Designing an antibody against a bacterial Ig-like domain-containing protein

Target, a bacterial Ig-like domain-containing protein: MSTGEGSRDIRLTVDPESPSAGDPVVLVLTNHSNGPVGYNLCTSELERRADGAWRPVPSDRMCTMELRMLEPGAEARFDLALDPGMASGEYRYSTRIEVAGEASTVVSDAFNVG

Starting antibody Fv, numbered sequentially along each chain: VH: QVQLLESGAELARPGASVKLSCKASGYIGTFNQMQWVRQRPGQGLEWIGAIGRGRQKIRYSQKFKGKATLTADTSSSTASMQLSSLASEDSAVYYCARMDFLDDYWGQGTSVTVSS VL: DIQMTQSPSSLSASLGGKVTITCKANQDLKVAVAWYQHKPGKGPRLLIYYAFIKESGISSRFSGSGSGRDYSFSISNLEPEDAATYYCLQKKGGPQTFGGGTKLEIK

Computed backbone of the complex, before any changes:
Amino acid sequence: MSTGEGSRDIRLTVDPESPSAGDPVVLVLTNHSNGPVGYNLCTSELERRADGAWRPVPSDRMCTMELRMLEPGAEARFDLALDPGMASGEYRYSTRIEVAGEASTVVSDAFNVG
Amino acid sequence: QVQLLESGAELARPGASVKLSCKASGYIGTFNQMQWVRQRPGQGLEWIGAIGRGRQKIRYSQKFKGKATLTADTSSSTASMQLSSLASEDSAVYYCARMDFLDDYWGQGTSVTVSS
Amino acid sequence: DIQMTQSPSSLSASLGGKVTITCKANQDLKVAVAWYQHKPGKGPRLLIYYAFIKESGISSRFSGSGSGRDYSFSISNLEPEDAATYYCLQKKGGPQTFGGGTKLEIK
Repeated sequence: MSTGEGSRDIRLTVDPESPSAGDPVVLVLTNHSNGPVGYNLCTSELERRADGAWRPVPSDRMCTMELRMLEPGAEARFDLALDPGMASGEYRYSTRIEVAGEASTVVSDAFNVG
Repeated sequence: QVQLLESGAELARPGASVKLSCKASGYIGTFNQMQWVRQRPGQGLEWIGAIGRGRQKIRYSQKFKGKATLTADTSSSTASMQLSSLASEDSAVYYCARMDFLDDYWGQGTSVTVSS
Repeated sequence: DIQMTQSPSSLSASLGGKVTITCKANQDLKVAVAWYQHKPGKGPRLLIYYAFIKESGISSRFSGSGSGRDYSFSISNLEPEDAATYYCLQKKGGPQTFGGGTKLEIK
């Protein structure tokens, strides 16, 4: 069975759904696939919707470059805070993962700030 | 693909300073962290430090505190390292690198020669 | 900074042979270890990450293993092109740390 056939076998979510600038948020990566998922949620990128495209929002967060493995059925959480000075707009997070040696990107649902 | 282009070779006198640069290109996303590594002739690789995009978050190996000063300009995707109070022991090849949790990207190396 | 002790510092081996290099850390790395090949005049080349996963395009002759504080790297069926210096690198800490290196000569 291919791990890519189910609905969102590997999912990234953001909690709460409608945070304000400066608020704490939690990134949650959930593994509903049958194999381990390599990740490092600290390295997740915030993106802002602009001109019909998603644009990266720079961060000054420093991360270790540790690869971690998320076992089938498990979830990983990462606490962070939105920039108090961020612009109002539509945002999402993206995070890079690795499954069976292949890298890919998982994105969250969009959320609004402001 | 990300490509890292380092500035050219440097020849300096003892006590001087040099500034090495590293420009990232190819990947449209973000300049996450730029790392610096050196190798002295006949010696092993040494991790020097890392700088994040905002220039406010910098980490140094203890050995290189006071020797190296890292800066970055996110608008030009360029990271720089200043080496101060140069001595013959600072003659080495210096690499910029992005040693990520999944991928590695390395510059070509910049030779620094300190001679009187 | 996390300390990495790599052994041996040098070794010579025959074509077709096998060599093993070790790294020991002063704390649990949780498998966040990479292995590099470095040849004069070139940048370091990533061979293995997560202690045992080969980078894309890397020969099956290279392998890695280990956990906790103790990690090993092996090259089988040695070829002349394997003459290089090999390094472990810990990626667990904020500051990363290379091992001291192992210079491999092929006789």

All structures and all shifts in binding described here are computed predictions, unchecked by measurement.

Problem: Trial 1 makes heavy-chain Thr30→Pro + Gly54→Pro and light-chain Tyr49→His. Thr30 (CDR-H1) grazes target Glu45, and Gly54 (CDR-H2) grazes target Ser59 and Asp60. Framework Tyr49 rests on target Leu67 and Glu98, hydrogen-bonding to the latter. How does this compare with the incumbent, the best design so far?

Solution: It ranks far lower, so the starting design stays. No reliable binding arrangement emerges. Prolines may distort the loops, and histidine may fall short of target Glu98.

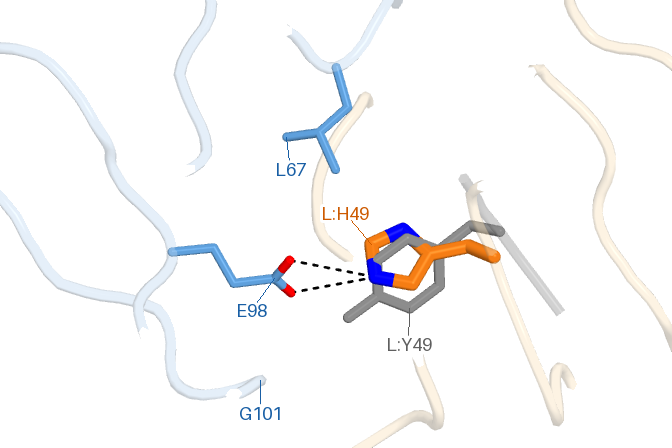
Light-chain Tyr49→His near target Leu67, Glu98 and Gly101, with the old side chain gray, the new orange and the target blue. Dashes in these pictures mark polar contacts in a single prediction; the discussion ignores those that don't recur across predictions.

Problem: Trial 2 makes heavy-chain Phe31→Gln + Met34→Phe in CDR-H1 and light-chain Val31→Asn in CDR-L1. None of the old residues touches the target consistently. What happens?

Solution: The variant is predicted to bind better and becomes the incumbent, carrying all three replacements forward. Only Gln31 gains a contact, with target Thr43. A flexible polar side chain plausibly suits that polar neighbor, though the other replacements may help indirectly.

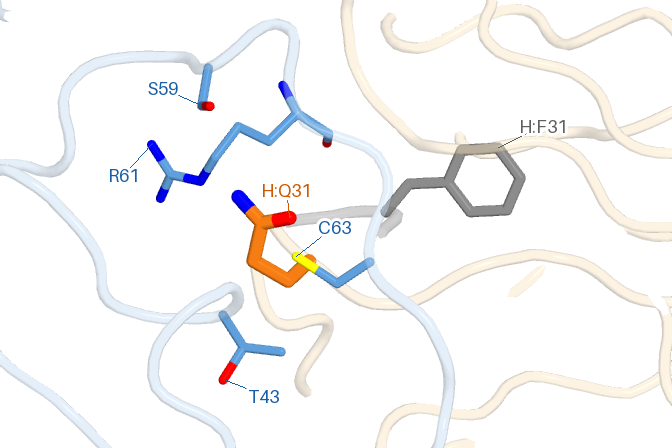
Heavy-chain Phe31→Gln near target Thr43, Ser59, Arg61 and Cys63, with the old binder overlaid on the new pose.

Problem: Trial 3 makes heavy-chain Thr30→Asn + Ala50→Ile and light-chain Tyr49→Asn + Gly94→Thr. Thr30 now hydrogen-bonds to target Glu45 and touches target Pro56, while Tyr49 holds target Leu67 and Glu98. Ala50 (CDR-H2) skims target Met62, and Gly94 (CDR-L3) skims target Thr64. Where does this rank?

Solution: It ranks lower. Asn30 adds hydrogen bonds to the backbone of target Val57 and Ser59. Ile50 meets target Met62, but heavy-chain Arg59 loses that contact. Asn49 loses target Glu98 and hardly reaches Leu67, so giving up the aromatic ring may outweigh the gains.

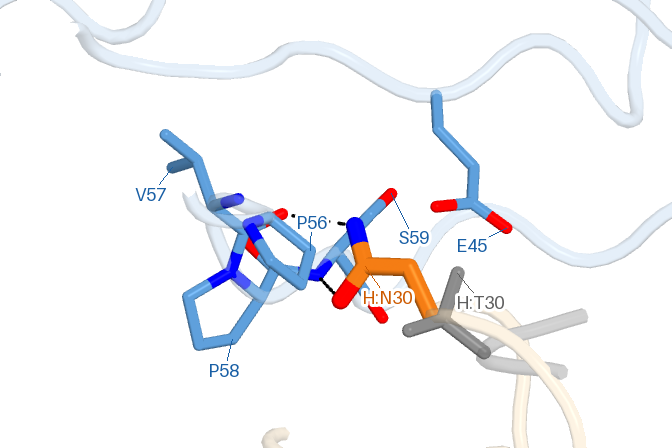
Heavy-chain Thr30→Asn beside target Glu45, Pro56, Val57, Pro58 and Ser59.

Problem: Trial 4 makes heavy-chain Gly54→Tyr + Phe101→Ile and light-chain Gly94→Glu. Gly54 has no lasting contact, and Gly94 skims target Thr64. Phe101 (CDR-H3) nestles among target Tyr39, Asn40, Thr43, Met65, Leu67 and Arg96. What is the effect?

Solution: The variant comes out behind in the prediction. Tyr54 reaches target Pro58, but Ile101 loses target Tyr39, Thr43 and Arg96, and light-chain Tyr49 loses its hydrogen bond. Isoleucine is hydrophobic too, yet probably cannot span the site as a flat ring does.

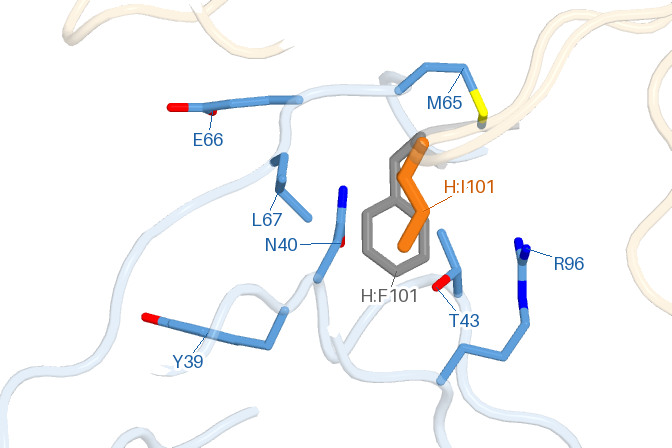
Heavy-chain Phe101→Ile amid target Tyr39, Asn40, Thr43, Met65, Glu66, Leu67 and Arg96.

Problem: Trial 5 makes heavy-chain Gly52→Leu + Arg55→Ser in CDR-H2 and light-chain Gln96→Trp in CDR-L3. Gly52 brushes target Met62, Arg55 forms a salt bridge with target Asp60, and Gln96 brushes target Met65. How does it fare?

Solution: It is predicted to bind worse. Leu52 lies against target Asp60 and Met62, and Trp96 against target Thr64 and Met65. Ser55 hydrogen-bonds to the backbone of target Ser59 but cannot balance Asp60's charge, a plausible cost.

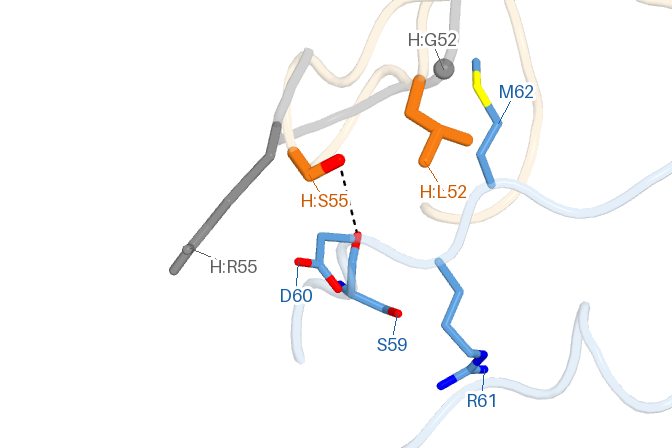
Heavy-chain Arg55→Ser + Gly52→Leu beside target Ser59, Asp60, Arg61 and Met62.

Problem: Trial 6 makes heavy-chain Gln31→His + Arg53→Ser + Phe101→Ile and light-chain Lys91→Leu. Gln31 touches target Thr43, Arg53 (CDR-H2) grazes target Ser59, and Phe101 fills its site. Lys91 (CDR-L3) rests on target Met65 and shares a backbone hydrogen bond with target Glu66. What follows?

Solution: The design ranks far lower. His31 gains hydrogen bonds to target Ser44 and Arg61, but heavy-chain Thr30 loses target Glu45. Ile101 again misses target Tyr39, Thr43 and Arg96, and Leu91 lacks the backbone bond. The new polar contacts apparently cannot repay these losses.

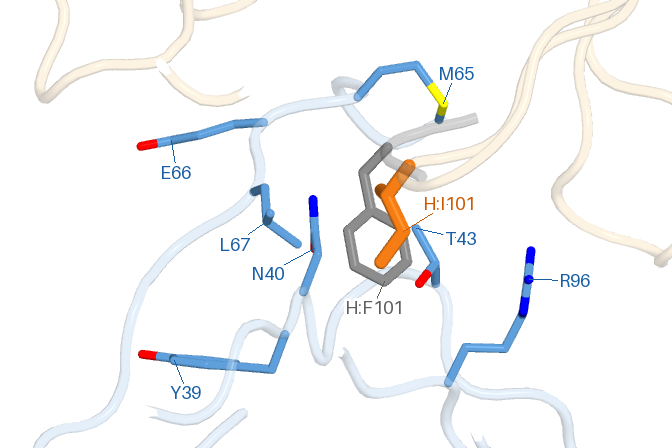
Heavy-chain Phe101→Ile with target Tyr39, Asn40, Thr43, Met65, Glu66, Leu67 and Arg96.

Problem: Trial 7 makes heavy-chain Gly29→Ser + Met99→Thr + Asp100→Thr and light-chain Gln96→Trp. Gly29 (CDR-H1) grazes target Glu45, while Met99 (CDR-H3) and Gln96 graze target Met65. Asp100 (CDR-H3) forms a salt bridge with target Arg96. Which way does the prediction move?

Solution: The variant comes out ahead in the prediction, and all four replacements enter the incumbent. Ser29 and both threonines touch the target only lightly. The Asp100 salt bridge disappears, as does one between light-chain Lys92 and target Glu66. Trp96 settles against target Met65, and a broad ring suits methionine. However, it also appeared in the lower-ranked trial 5, so it cannot take sole credit.

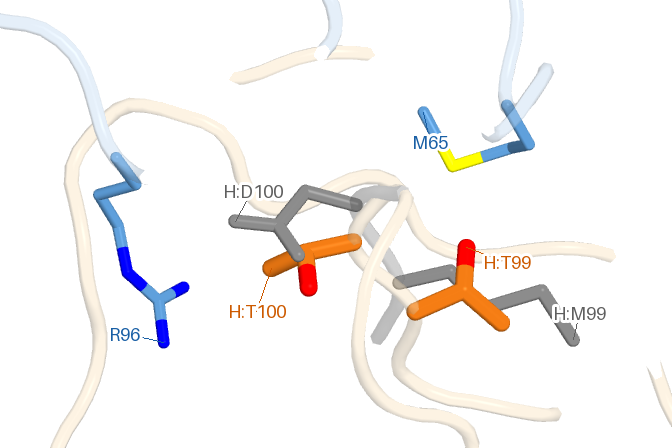
Heavy-chain Asp100→Thr + Met99→Thr near target Met65 and Arg96.

Problem: Trial 8 makes heavy-chain Phe101→Ile and light-chain Ala32→Asn + Gly94→Glu. Phe101 retains its broad contacts, Ala32 (CDR-L1) brushes target Glu66, and Gly94 brushes target Thr64. How does this compare?

Solution: It is predicted to bind much worse. Asn32 hydrogen-bonds to the backbone of target Leu67, but Ile101 loses target Thr43 and Arg96. Light-chain Tyr49 loses its hydrogen bond and Lys91 leaves target Met65, suggesting a looser fit around the missing ring.

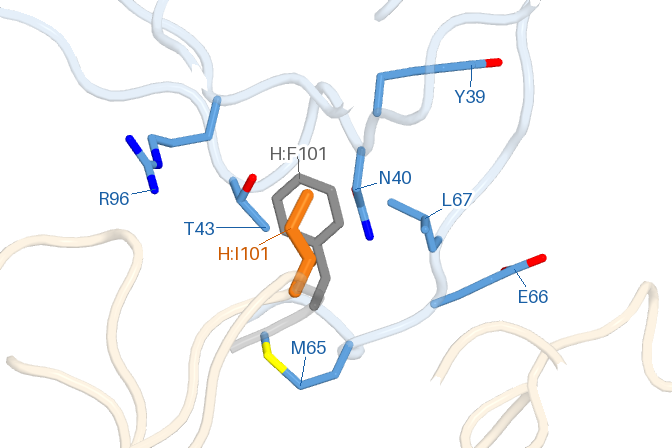
Heavy-chain Phe101→Ile among target Tyr39, Asn40, Thr43, Met65, Glu66, Leu67 and Arg96.

Problem: Trial 9 makes heavy-chain Ile51→Lys + Lys57→Arg + Thr100→Phe and light-chain Tyr49→Trp. In CDR-H2, Ile51 skims target Met62, and Lys57 lies along target Asp60, Arg61 and Met62. Thr100 skims target Met65 and Arg96, while Tyr49 touches target Leu67 and bonds to Glu98. What results?

Solution: The variant falls far behind in the prediction, with no dependable placement. Lys51 may bring charge into a normally buried position, and Trp49 lacks the hydroxyl that probably bonds to target Glu98.

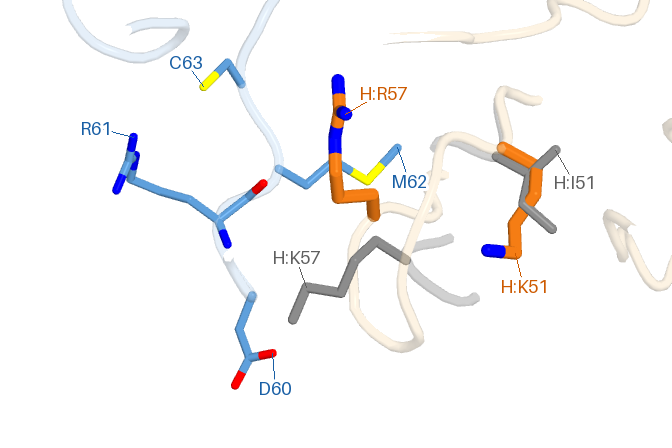
Heavy-chain Lys57→Arg + Ile51→Lys near target Asp60, Arg61, Met62 and Cys63, with the variant overlaid on the earlier pose.

Problem: Trial 10 makes heavy-chain Ile51→Met + Ile58→Leu and light-chain Tyr50→Val. Both CDR-H2 isoleucines graze target Met62, and Tyr50 (CDR-L2) covers target Leu67 and Met69. Where does this land?

Solution: It ranks far lower, and its position on the target is uncertain. The heavy-chain replacements are conservative, so suspicion falls on Val50, probably too small to cover that hydrophobic patch.

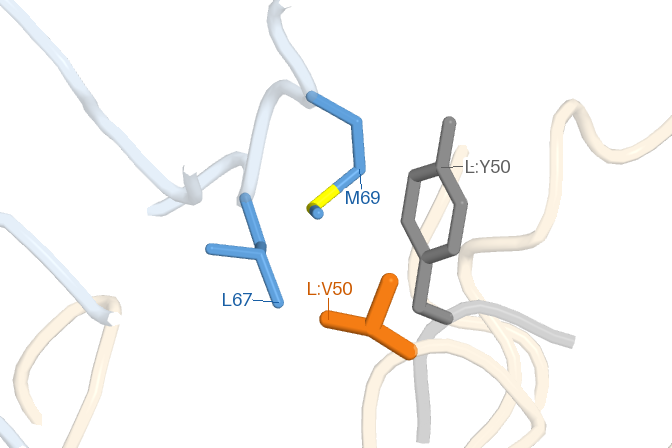
Light-chain Tyr50→Val beside target Leu67 and Met69.

Problem: Trial 11 makes heavy-chain Thr30→Asp + Lys57→Met + Thr100→Asp + Leu102→Gln. Thr30 bonds to target Glu45, and Lys57 lines target Asp60 through Met62. Thr100 skims target Met65 and Arg96, and Leu102 (CDR-H3) leans on target Arg96 and Glu98. What is the outcome?

Solution: Predicted binding is much worse, and the complex cannot be modelled with confidence. Asp30 could repel target Glu45, Met57 removes a positive charge near target Asp60, and Gln102 gives up hydrophobic surface.

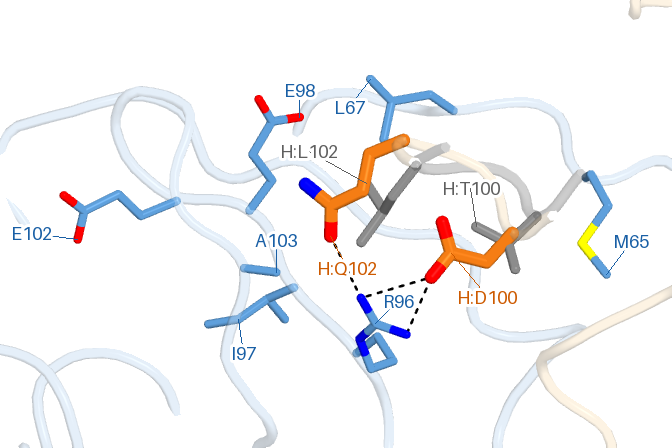
Heavy-chain Leu102→Gln + Thr100→Asp near target Met65, Leu67, Arg96, Glu98 and neighbors.

Problem: Trial 12 makes heavy-chain Ser29→Lys + Thr100→Asn and light-chain Gly93→Val. Ser29 brushes target Arg96, Thr100 brushes target Met65 and Arg96, and Gly93 (CDR-L3) brushes target Thr64. How does it rank?

Solution: It ranks far lower. Asn100 and Val93 remain marginal contacts, but Lys29 presses against target Arg96, where like charges probably repel. Heavy-chain Arg59 also loses its hydrogen bond to the backbone of target Met62.

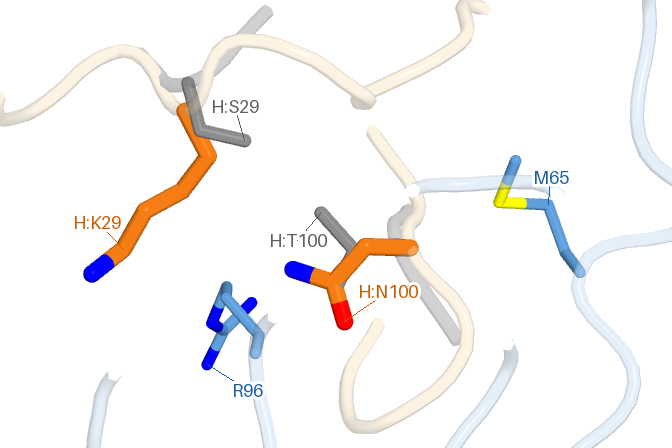
Heavy-chain Thr100→Asn + Ser29→Lys near target Met65 and Arg96.

Problem: Trial 13 makes heavy-chain Phe101→Ile and light-chain Lys92→Tyr + Gly94→Glu. Phe101 spans its usual site, Lys92 (CDR-L3) grazes target Thr64 and Glu66, and Gly94 grazes target Thr64. What happens?

Solution: The variant comes out far behind in the prediction, without a trustworthy pose. Losing the ring is again a likely cause, although Glu94 accompanies Ile101 here, as in trials 4 and 8, and may share the blame.

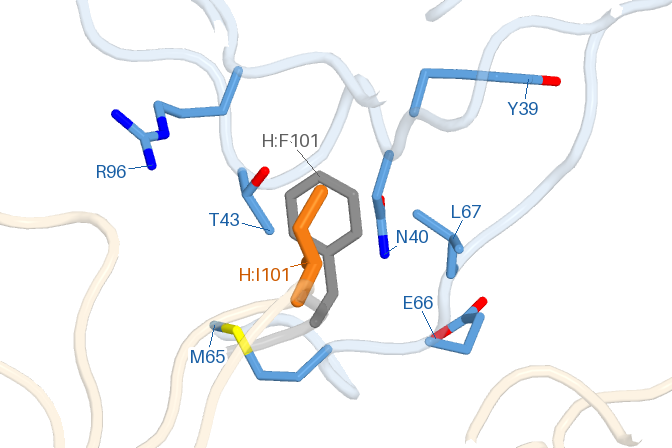
Heavy-chain Phe101→Ile beside target Tyr39, Asn40, Thr43, Met65, Glu66, Leu67 and Arg96.

Problem: Trial 14 makes heavy-chain Arg59→Gln and light-chain Ala32→Leu + Tyr50→Lys + Gly94→Arg. Arg59 (CDR-H2) hydrogen-bonds to the backbone of target Met62 and Cys63. Tyr50 covers target Leu67 and Met69, while Ala32 and Gly94 skim target Glu66 and Thr64, respectively. How does it fare?

Solution: It is predicted to bind far worse, and no convincing complex emerges. The shorter Gln59 may miss the target backbone, and Lys50 offers charge where a ring met hydrophobic side chains.

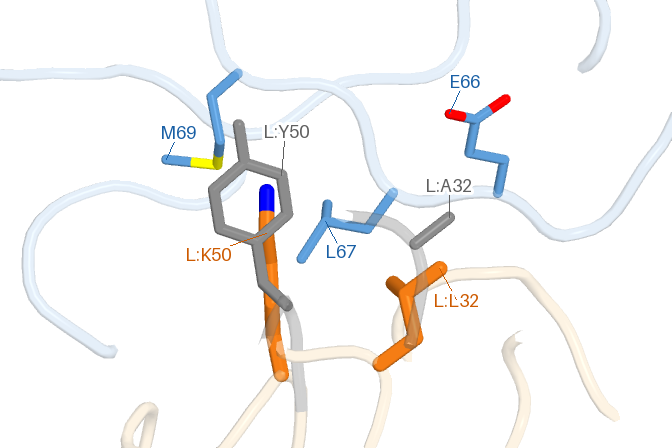
Light-chain Tyr50→Lys + Ala32→Leu near target Glu66, Leu67 and Met69.

Problem: Trial 15 makes heavy-chain Arg55→Lys + Leu102→Ile and light-chain Tyr50→Lys + Gly93→Asp. Arg55 pairs with target Asp60, and Leu102 leans on target Arg96 and Glu98. Tyr50 covers target Leu67 and Met69, and Gly93 skims target Thr64. What is the effect?

Solution: The design ranks much lower, with its placement unresolved. Lys55 preserves charge and Ile102 preserves hydrophobicity, so the lost Tyr50 ring is a likelier cause, though shape could matter too.

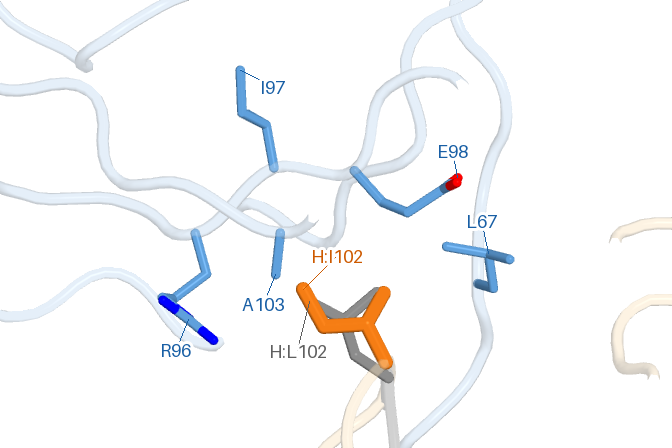
Heavy-chain Leu102→Ile near target Leu67, Arg96, Ile97, Glu98 and Ala103.

Problem: Trial 16 makes heavy-chain Thr100→Asp and light-chain Lys54→His + Gly94→Glu. Thr100 brushes target Met65 and Arg96, Lys54 (CDR-L2) has no lasting contact, and Gly94 brushes target Thr64. Where does this land?

Solution: It falls far behind in the prediction. Asp100 restores the salt bridge to target Arg96, and light-chain Lys92 regains its own with target Glu66. His54 and Glu94 make no steady contact, and heavy-chain Arg59 loses a hydrogen bond. These contacts do not explain so large a drop.

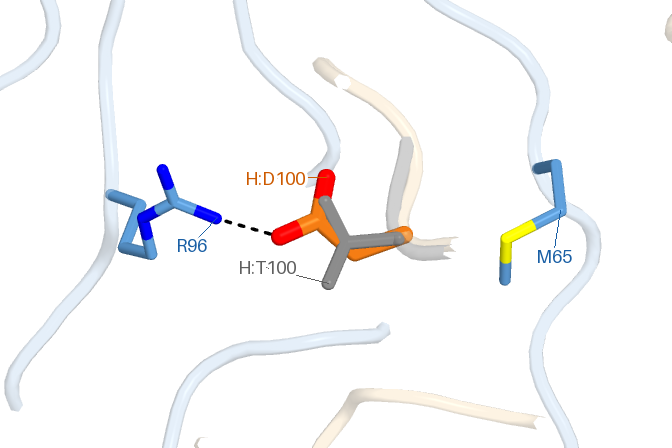
Heavy-chain Thr100→Asp near target Met65 and Arg96.

Problem: Trial 17 makes heavy-chain Ile51→Leu + Thr100→Lys + Leu102→Ile and light-chain Gly93→Arg. Ile51 grazes target Met62, Thr100 target Met65 and Arg96, and Gly93 target Thr64. Leu102 rests on target Arg96 and Glu98. What follows?

Solution: Predicted binding is far worse, with no reliable pose. Lys100 may repel target Arg96. Since aspartate, asparagine and phenylalanine also appear there in lower-ranked variants, size or shape may matter besides charge.

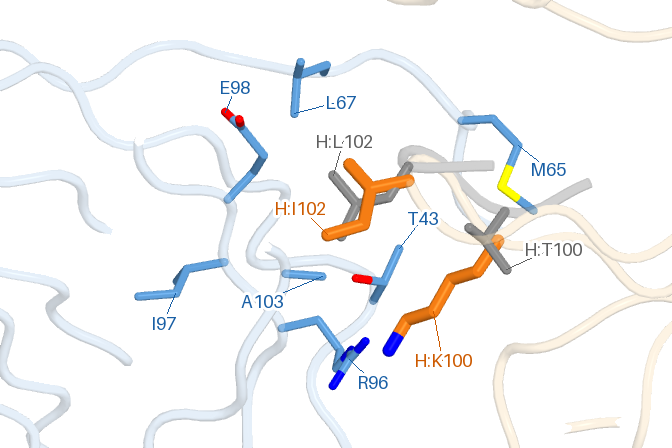
Heavy-chain Leu102→Ile + Thr100→Lys near target Thr43, Met65, Leu67, Arg96, Glu98 and neighbors.

The best design overall is the incumbent from trial 7, which ranks far higher than the start and has a confidently predicted interface. It carries heavy-chain Gly29→Ser + Phe31→Gln + Met34→Phe + Met99→Thr + Asp100→Thr and light-chain Val31→Asn + Gln96→Trp.

Final sequence: VH: QVQLLESGAELARPGASVKLSCKASGYISTQNQFQWVRQRPGQGLEWIGAIGRGRQKIRYSQKFKGKATLTADTSSSTASMQLSSLASEDSAVYYCARTTFLDDYWGQGTSVTVSS VL: DIQMTQSPSSLSASLGGKVTITCKANQDLKNAVAWYQHKPGKGPRLLIYYAFIKESGISSRFSGSGSGRDYSFSISNLEPEDAATYYCLQKKGGPWTFGGGTKLEIK

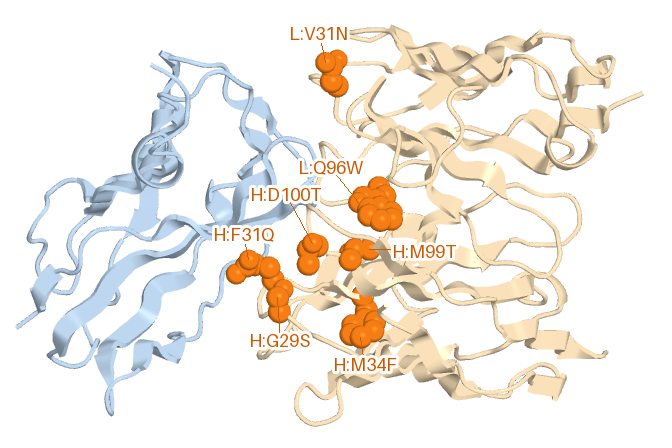
The whole final complex, with the target pale blue, the binder pale orange and side chains that differ from the start as orange spheres.

What does this target want? Replacements always came in groups, so each preference is an inference. The predictions favor aromatic rings over the target's Met65, Leu67 and Met69, supplied by heavy-chain Phe101 and light-chain Tyr49, Tyr50 and Trp96. Tyr49 also bonds to target Glu98, heavy-chain Leu102 leans on target Arg96 and Glu98, and light-chain Lys91 pairs backbones with target Glu66.

Around this core, they favor polar heavy-chain partners: Thr30 for target Glu45, Gln31 for target Thr43, and Gln33 and Arg59 for the target backbone around Cys63. Positively charged heavy-chain Arg55 and Lys57 suit target Asp60, while a small, neutral threonine serves at heavy-chain position 100.

The predictions disfavor shrinking the rings, placing lysine near target Arg96, and adding side chains at light-chain Gly93 or Gly94. Extra hydrogen bonds or salt bridges do not by themselves make a design rank higher.